# Shaping a minibinder against a Saccharibacillus TetR regulator

An arginine stands among the leucines and methionines of this helical site, offering both a charged tip and a long nonpolar stem. It belongs to our target, a TetR family transcriptional regulator from Saccharibacillus, and facing it is a three-helix minibinder of 70 residues. Every structure and binding effect described here is predicted by computation, not measured.

Target sequence: MSGKRERVIETASALFFKQGIAETGMERIAEAASVSKMTLYNYFQNKEGLLRAVIETMMQKAEKDTDRVLAEESDPFNALLRLRNAAEYASISELFVKELLDGYPDIAANLMEFEKGNMVGRIEEIIFRSQQSGMLRKDVSPHVMFMFMMAVKEYLSRPGIWSGMPDAHAAREQVLSLMYKGILSEDYRRTAEEPDAGTSSSPRADVQKKSNK

Starting binder: SEDDEKKEIIVKGAFYYILIWIFAMDNPLGNFKIIKRADELLVELFKGDLEEQKEIAEELKELFLYLISN

Predicted complex (target, then binder):
């Protein structure tokens, strides 16, 4: 029972992700999965029902893979690499994404909401592990670091924020430099603050505990 | 040392990668192309020698700057 249903979902995923939704018919999926058309309709009712099952299965697998990688991998960069090298995005065509957005907005919205929540959890966990490895400062929680980045994002997304600036590109780079240097641990911050050609915060202002930064 | 320099470059590249996610997350399907390119660059960041790592981290930075300009 579960073997046929699972085989159909796997087959439909491969076809949908590679070729898109419109060109992938229910009859073709039934043939590729070695099930009758009747069986396919009994499981999923129509192509949209099958597509929902495909997306739900993908989200469940991504969540399970995330849990597994984070349980197995303590190094933050190896964890990040394994989470992104899982090939989910590599197998999905631009055509599939376009057709999902255009023709199945409810399903697309569910996937976008899942990706937002999943991205938040992944980012905060990577920050936490980077703190444990000594790369990022430990006196600011992962959630606060993420909130700070979100605040900068919200502000920089406002229309006209760069209006009147003679060099908006340089200004954006300065914002990036502030964010990057602000999250580093003491050891990494000293290296990043060494001037190449730009301004760096002077460490000369703090003799004791709040010494530069 | 070269090991310390490699670590710094990887941390910087990963930072730009995470920023791409943060800025793309409002519309992850609409930003699919940018996210996919960032994923490719992240994989290459961990494979390269020091000079390649510097180039990839710079590409991640420029990809992020492109994202927030458009």
């Amino acid at each position: 029972m579960s073997g046929k249903r699972e085989r159909v979902i796997e087959t439909a995923s491969a076809l949908f992700f590679k070729q898109g939704i419109a060109e992938t018919g229910m009859e073709r999926i039934a043939e590729a999965a070695s099930v009758s058309k009747m069986t396919l309709y009994n499981y999923f009712q129509n192509k949209e029902g099958l597509l929902r099952a495909v997306i739900e299965t993908m989200m469940q697998k991504a969540e399970k893979d995330t849990d597994r990688v984070l349980a197995e991998e303590s190094d933050p960069f190896n964890a990040l690499l394994r989470l992104r090298n899982a090939a989910e995005y590599a197998s999905i065509s631009e055509l599939f994404v376009k057709e999902l957005l255009d023709g199945y907005p409810d399903i697309a919205a569910n996937l976008m909401e899942f990706e937002k929540g999943n991205m938040v959890g992944r980012i905060e966990e990577i920050i936490f592990r980077s703190q444990q490895s000594g790369m990022l400062r430990k006196d600011v929680s992962p959630h606060v670091m993420f909130m700070f980045m979100m605040a900068v994002k919200e502000y920089l997304s406002r229309p006209g924020i760069w209006s009147g600036m003679p060099d908006a590109h340089a200004a954006r780079e300065q914002v990036l430099s502030l964010m990057y240097k602000g999250i580093l641990s003491e050891d990494y911050r000293r290296t990043a603050e060494e001037p190449d050609a730009g301004t760096s915060s002077s460490p000369r202002a703090d003799v004791q505990k709040k010494s530069n930064k | 040392s070269e090991d310390d320099e490699k670590k710094e470059i990887i941390v910087k590249g990963a930072f730009y990668y995470i920023l791409i996610w943060i800025f793309a997350m409002d519309n992850p399907l609409g930003n699919f192309k940018i996210i996919k390119r960032a994923d490719e660059l992240l994989v290459e960041l961990f494979k390269g020698d020091l000079e390649e790592q510097k180039e990839i981290a710079e590409e991640l930075k420029e990809l992020f700057l492109y994202l927030i300009s458009n």

The binder's first helix runs past target Phe77, Tyr180 and that arginine, Arg84, toward Lys153. A loop then covers target Val97 and Met112, the second helix crosses Leu81, and the third lies beside Arg172. Each round alters the binder and is compared with the running best.

## Round 1: Ile68Leu

With Ile68Leu in helix 3, the design is a better predicted binder and becomes the running best. Both isomers rest against target Arg172, so the local contacts don't explain the gain, though leucine generally suits a helix better. Elsewhere, binder Asp26 gains a salt bridge to target Lys116, while contacts with target Leu81, Leu176 and Thr191 lapse.

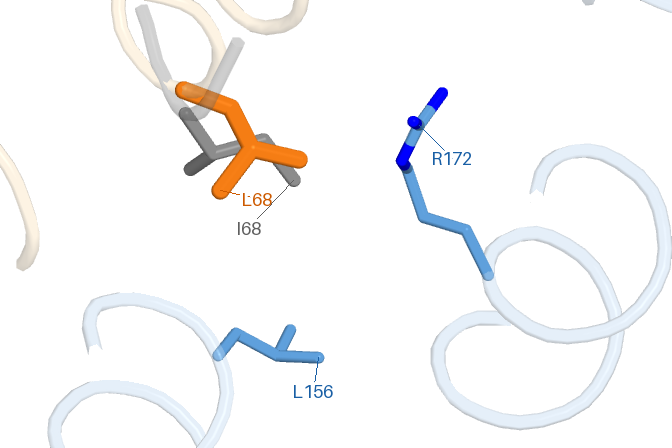
Ile68Leu beside Leu156 and Arg172, with the old side chain gray, the new one orange and target residues blue. Only one of the repeated predictions is pictured each time, with dashes for its possible hydrogen bonds; the discussion ignores those that don't recur across predictions.

## Round 2: Asp39Arg and Glu58Trp

Asp39Arg and Glu58Trp together score about level with the running best and are not kept. In helix 2, the aspartate lies against target Arg84. The arginine brings a like charge there, but also reaches target Glu88 and hydrogen-bonds to the backbone of Leu81, which may compensate. Neither residue at binder position 58 holds a steady contact.

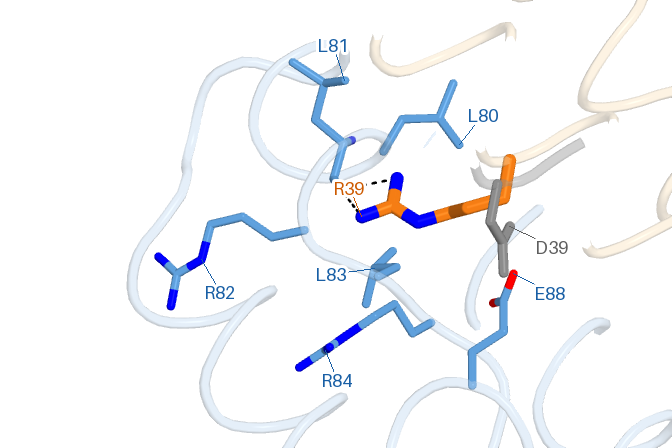
Asp39Arg among target residues including Leu81, Arg84 and Glu88.

## Round 3: Ile22Glu and Met25Leu

The modelled interface is about as good with Ile22Glu and Met25Leu, so the running best stands. Glu22 gives up target Ile123 and Lys153, keeps Met149, and reaches Phe146 and Met150. Leu25 trades target Met150 for Lys116. A carboxylate is an odd fit for such greasy surroundings, but the reshuffled packing at the end of helix 1 may offset it.

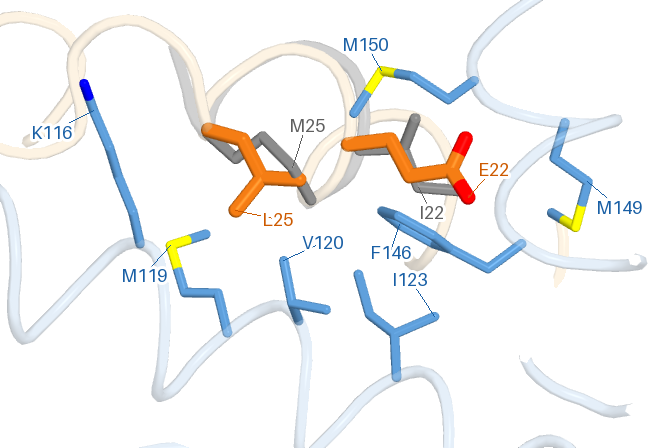
Ile22Glu and Met25Leu near target Lys116, Met119, Phe146, Met149 and Met150.

## Round 4: Ile22Val

Ile22Val makes a poorer predicted binder and is dropped. Valine keeps target Met149 and Lys153 but falls short of Ile123. The glutamate also lost Ile123, yet found other partners where valine finds none, so reach may be what matters here.

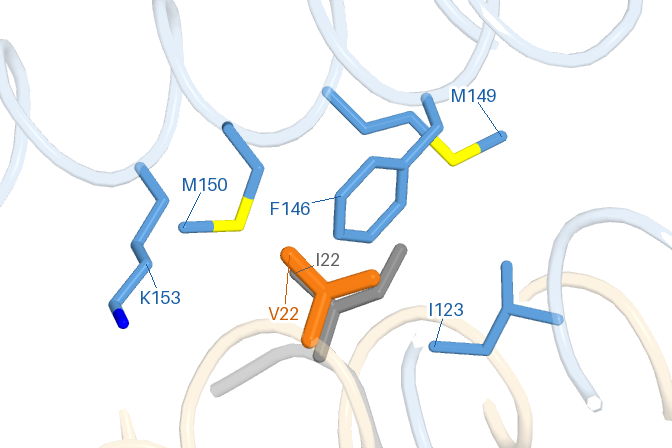
Ile22Val with target Ile123, Met149 and Lys153 among its neighbours.

## Round 5: Leu68Lys

Leu68Lys scores below the running best, and the leucine stays. The lysine leaves target Arg172 and only grazes Leu156. Leucine and isoleucine can both lie along an arginine, whereas another positive charge is probably repelled.

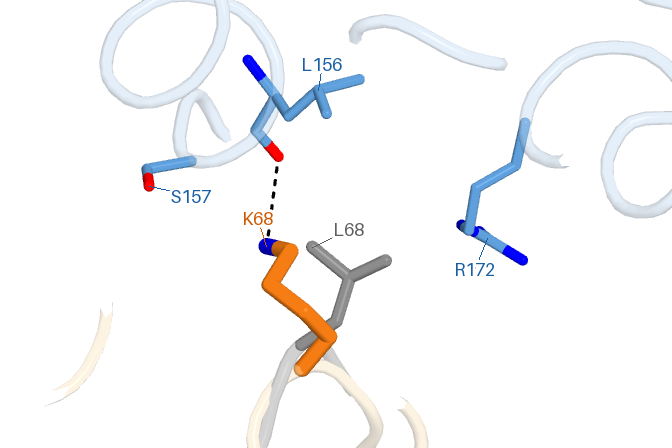
Leu68Lys near target Leu156, Ser157 and Arg172.

## Round 6: Glu8Asp and Gln53Ile

The pair Glu8Asp and Gln53Ile is inferior by the score and is set aside. Early in helix 1, the glutamate just brushes target Tyr180, Thr191 and Ala192, while the aspartate hydrogen-bonds to Thr191. Position 53, in helix 3, has no stable partner either way. Binder Ile10 loses target Phe77 and binder Leu29 loses Val97, but neither change can be singled out as the cause.

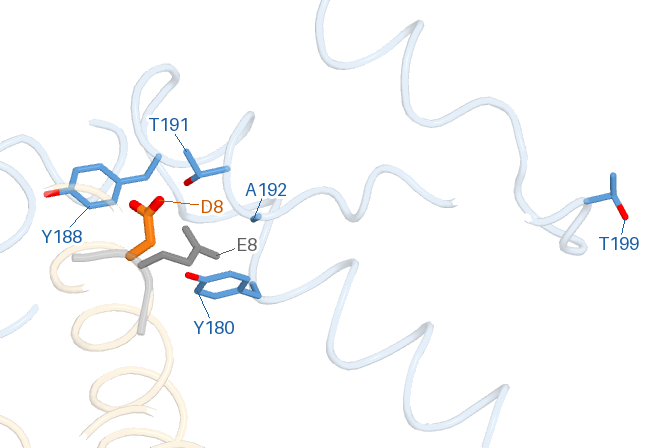
Glu8Asp near target Tyr180, Tyr188 and Thr191.

## Round 7: Gln53Tyr

On its own, Gln53Tyr makes the modelled interface deteriorate, and it is discarded. Like the glutamine, the tyrosine makes no lasting target contact, yet the same Phe77 and Val97 contacts disappear as in the previous round. A bulky, less polar residue here may act indirectly, through the binder's own fold.

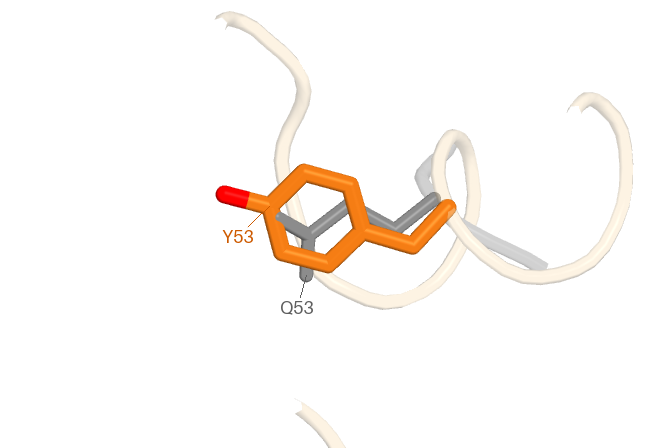
Gln53Tyr, with no target residue close enough to be drawn.

## Round 8: Ile18Leu and Glu58Gln

Ile18Leu with Glu58Gln leaves the score essentially unchanged and is not carried forward. In helix 1, isoleucine skims target Leu80, Ile123 and Met149, and leucine skims only Ile123. Gln58 makes just a glancing contact with target Asp196. Such light contacts may leave little to gain or lose.

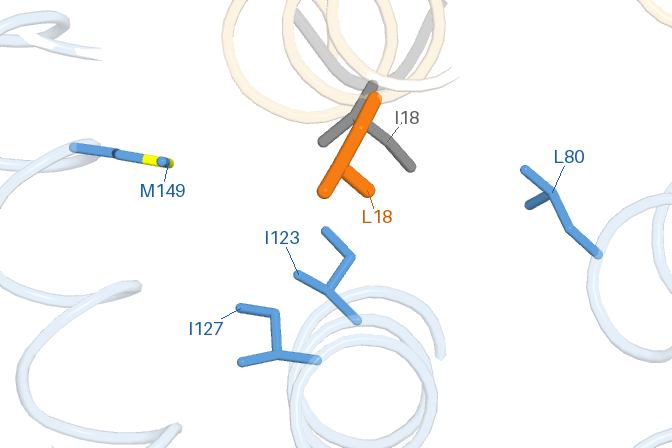
Ile18Leu amid target Leu80, Ile123, Ile127 and Met149.

## Round 9: Lys36Arg

After Lys36Arg in helix 2, the design scores below the running best, so lysine is retained. The lysine hydrogen-bonds to the backbone of target Ile92. Arginine keeps that bond and adds one to the backbone of Tyr89, so the contacts offer no explanation for the decline.

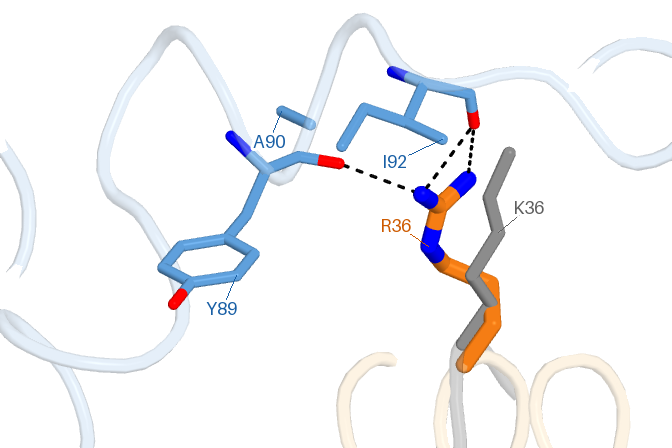
Lys36Arg beside target Tyr89, Ala90 and Ile92.

## Round 10: Phe15Leu and Glu62Gln

Phe15Leu and Glu62Gln give a far poorer predicted binder and are abandoned. The phenylalanine in helix 1 sits against target Met179, Tyr180 and Ile183. Leucine exchanges Met179 for Leu184, and nearby binder Val11 loses target Tyr180. Position 62 has no steady partner before or after, so the missing ring is the likelier cause, though it is not isolated.

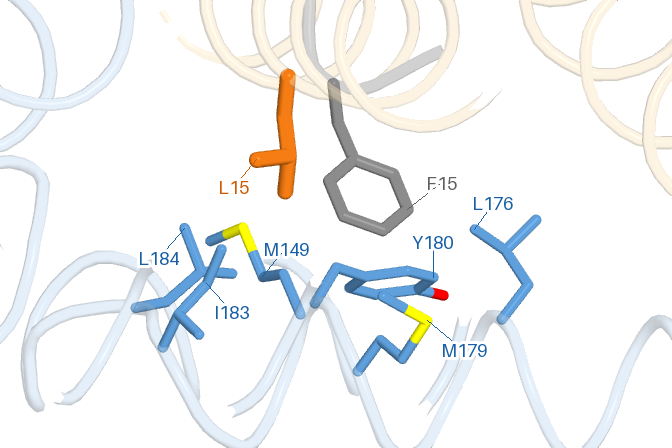
Phe15Leu near target Met179, Tyr180, Ile183 and Leu184.

## Round 11: Phe15Glu and Trp21Leu

The modelled interface deteriorates with Phe15Glu and Trp21Leu, and neither is kept. Glu15 holds only target Tyr180, adding a backbone hydrogen bond but losing Met179 and Ile183. Further along helix 1, the tryptophan spans target Leu80, Arg122 and Ile123, whereas leucine reaches just Met119 and Ile123. Either lost ring could leave nonpolar surface poorly covered.

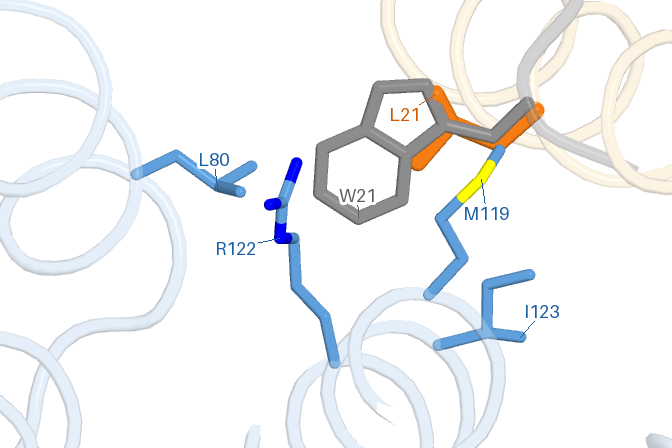
Trp21Leu among target Leu80, Met119, Arg122 and Ile123.

## Round 12: Val11Ala and Glu62Ala

Together, Val11Ala and Glu62Ala are inferior by the score and go no further. Valine, in helix 1, fits among target Met135, Tyr180 and Tyr188, and alanine no longer reaches Tyr180. A small gap is a plausible cost, although an indirect effect from position 62, still without a steady contact, cannot be excluded.

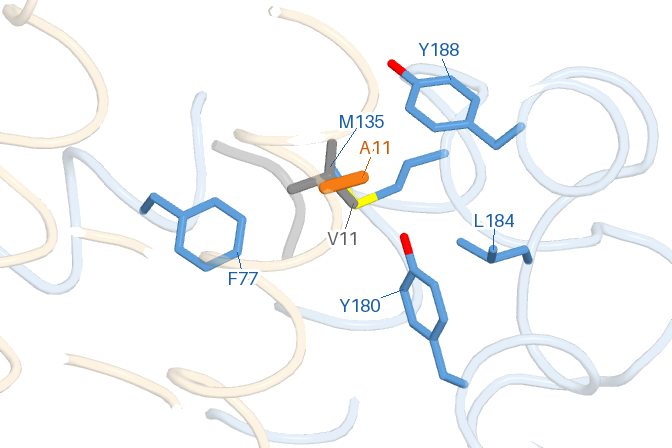
Val11Ala near target Met135, Tyr180 and Tyr188.

## Round 13: Leu42Thr

Leu42Thr yields a poorer predicted binder and is rejected. From helix 2, leucine touches target Leu80 and Leu81, while the shorter, polar threonine keeps only Leu81. A new salt bridge from binder Lys33 to target Glu94 apparently cannot repay the lost hydrophobic cover.

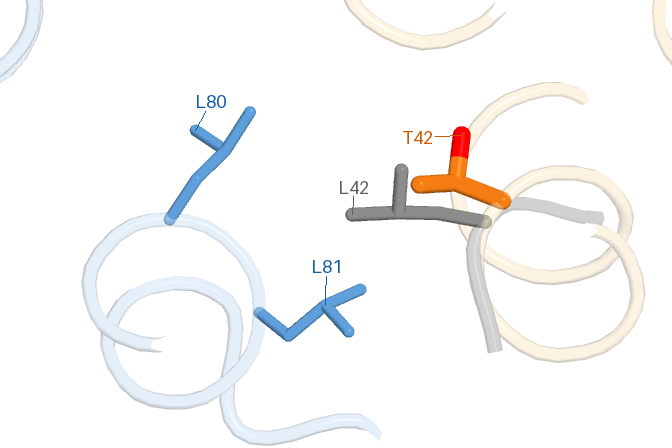
Leu42Thr facing target Leu80 and Leu81.

## Round 14: Ala57Thr and Leu65Met

The score holds roughly steady with Ala57Thr and Leu65Met, both in helix 3, and the running best is unchanged. Position 57 stays without a firm partner. Leu65 only grazes target Arg172, whereas the flexible methionine settles against Arg172, Glu173 and Leu176. Contacts lost elsewhere, with target Val120 and Leu156, may cancel any benefit.

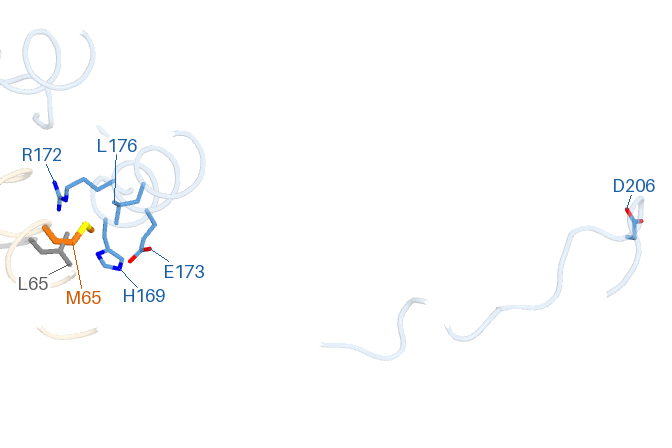
Leu65Met near target Arg172, Glu173 and Leu176.

## Round 15: Glu55Gln

Glu55Gln scores on a par with the running best and is not adopted. Neither side chain engages the target steadily from this part of helix 3, which may be why removing the charge matters little.

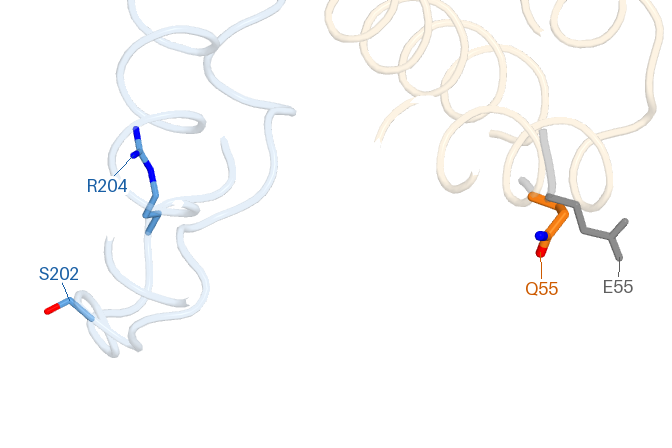
Glu55Gln with target Ser202 and Arg204.

## Round 16: Phe15Tyr

With Phe15Tyr the design is inferior by the score, so phenylalanine remains. Tyrosine keeps target Met179, Tyr180 and Ile183 and adds hydrogen bonds to the backbone of Leu176 and Tyr180. Burying a hydroxyl may cost more than those bonds return. Taken with the leucine and glutamate variants, this suggests a pocket suited to a fully nonpolar ring.

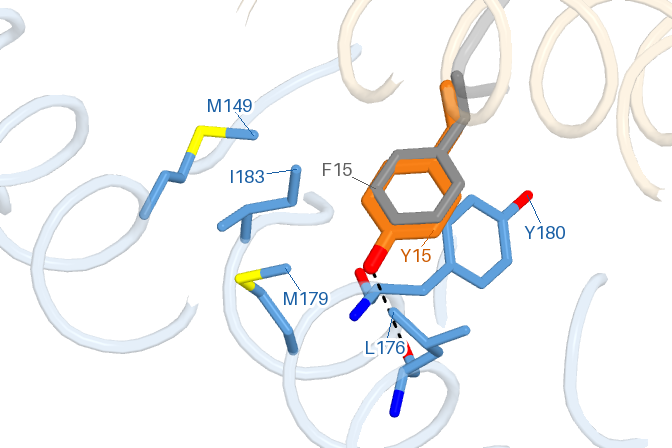
Phe15Tyr beside target Leu176, Met179, Tyr180 and Ile183.

## Round 17: Asp4Lys and Phe46Leu

The combination of Asp4Lys and Phe46Leu scores above the running best and replaces it. At the start of helix 1, the aspartate has no steady partner, while lysine forms a salt bridge with target Asp187. Nearby, binder Glu8 gains target Tyr188 and a hydrogen bond to Thr191. In helix 2, Leu46 touches target Phe77 and Leu81 just as phenylalanine does. The new charge pair is an appealing explanation, but the two changes are never tested apart. The Asp26 bridge to target Lys116 is lost, so it seems dispensable.

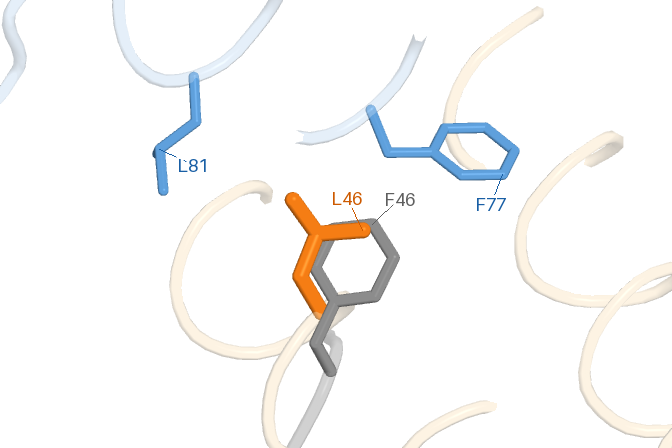
Phe46Leu against target Phe77 and Leu81.

## Round 18: Lys12Glu

Under Lys12Glu the modelled interface deteriorates, and the lysine is kept. Both side chains lie against target Tyr180, but binder Lys4 loses its bridge to target Asp187, and contacts with target Leu80 and Met119 slip. Reversing the charge may unsettle how helix 1 sits.

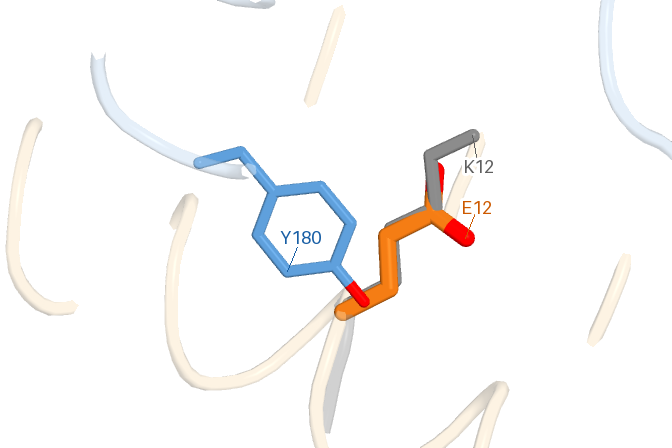
Lys12Glu next to target Tyr180.

## The resulting design

The overall best is the design from round 17, carrying Asp4Lys, Phe46Leu and Ile68Leu. It is a far better predicted binder than the start, and its interface is modelled with confidence.

Final binder: SEDKEKKEIIVKGAFYYILIWIFAMDNPLGNFKIIKRADELLVELLKGDLEEQKEIAEELKELFLYLLSN

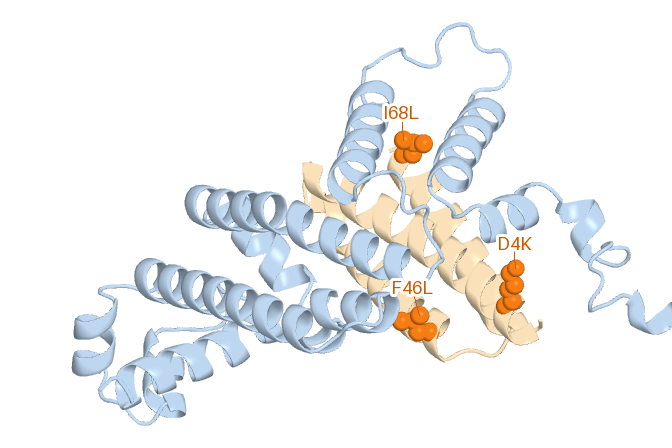
The whole final complex, with the target pale blue, the binder pale orange and the side chains that differ from the start as orange spheres.

## What this target wants

The predictions favor a hydrophobic face centred on helix 1. Binder position 15 does best as phenylalanine, against target Met179, Tyr180 and Ile183. Val11 fits beside target Met135 and Tyr188, and Trp21 spans Leu80 to Ile123, though both are tested only in paired changes. Position 22 appears to need more reach than valine offers. Beyond that helix, the models favor leucine at 42 for target Leu80 and Leu81, a nonpolar residue at 46 for Phe77, and leucine at 68 for Arg172. Binder Leu29 and Phe32 cover the patch around target Val97 but are never varied.

Charge pairs surround this packing in the final model: binder Lys4 with target Asp187, Asp26 with Lys153, Asp39 with Arg84, and Lys61 with Glu173. Lysine is also preferred to glutamate at binder position 12 and to arginine at 36.

The predictions argue against shrinking the main nonpolar side chains, putting polar groups at binder positions 15 or 42, and bringing a lysine up to target Arg172. They also argue against replacing Gln53 with a bulky hydrophobic residue, even though it makes no steady contact. An extra hydrogen bond is not enough to justify a change, since those added at positions 8, 15 and 36 all come in poorer predicted binders.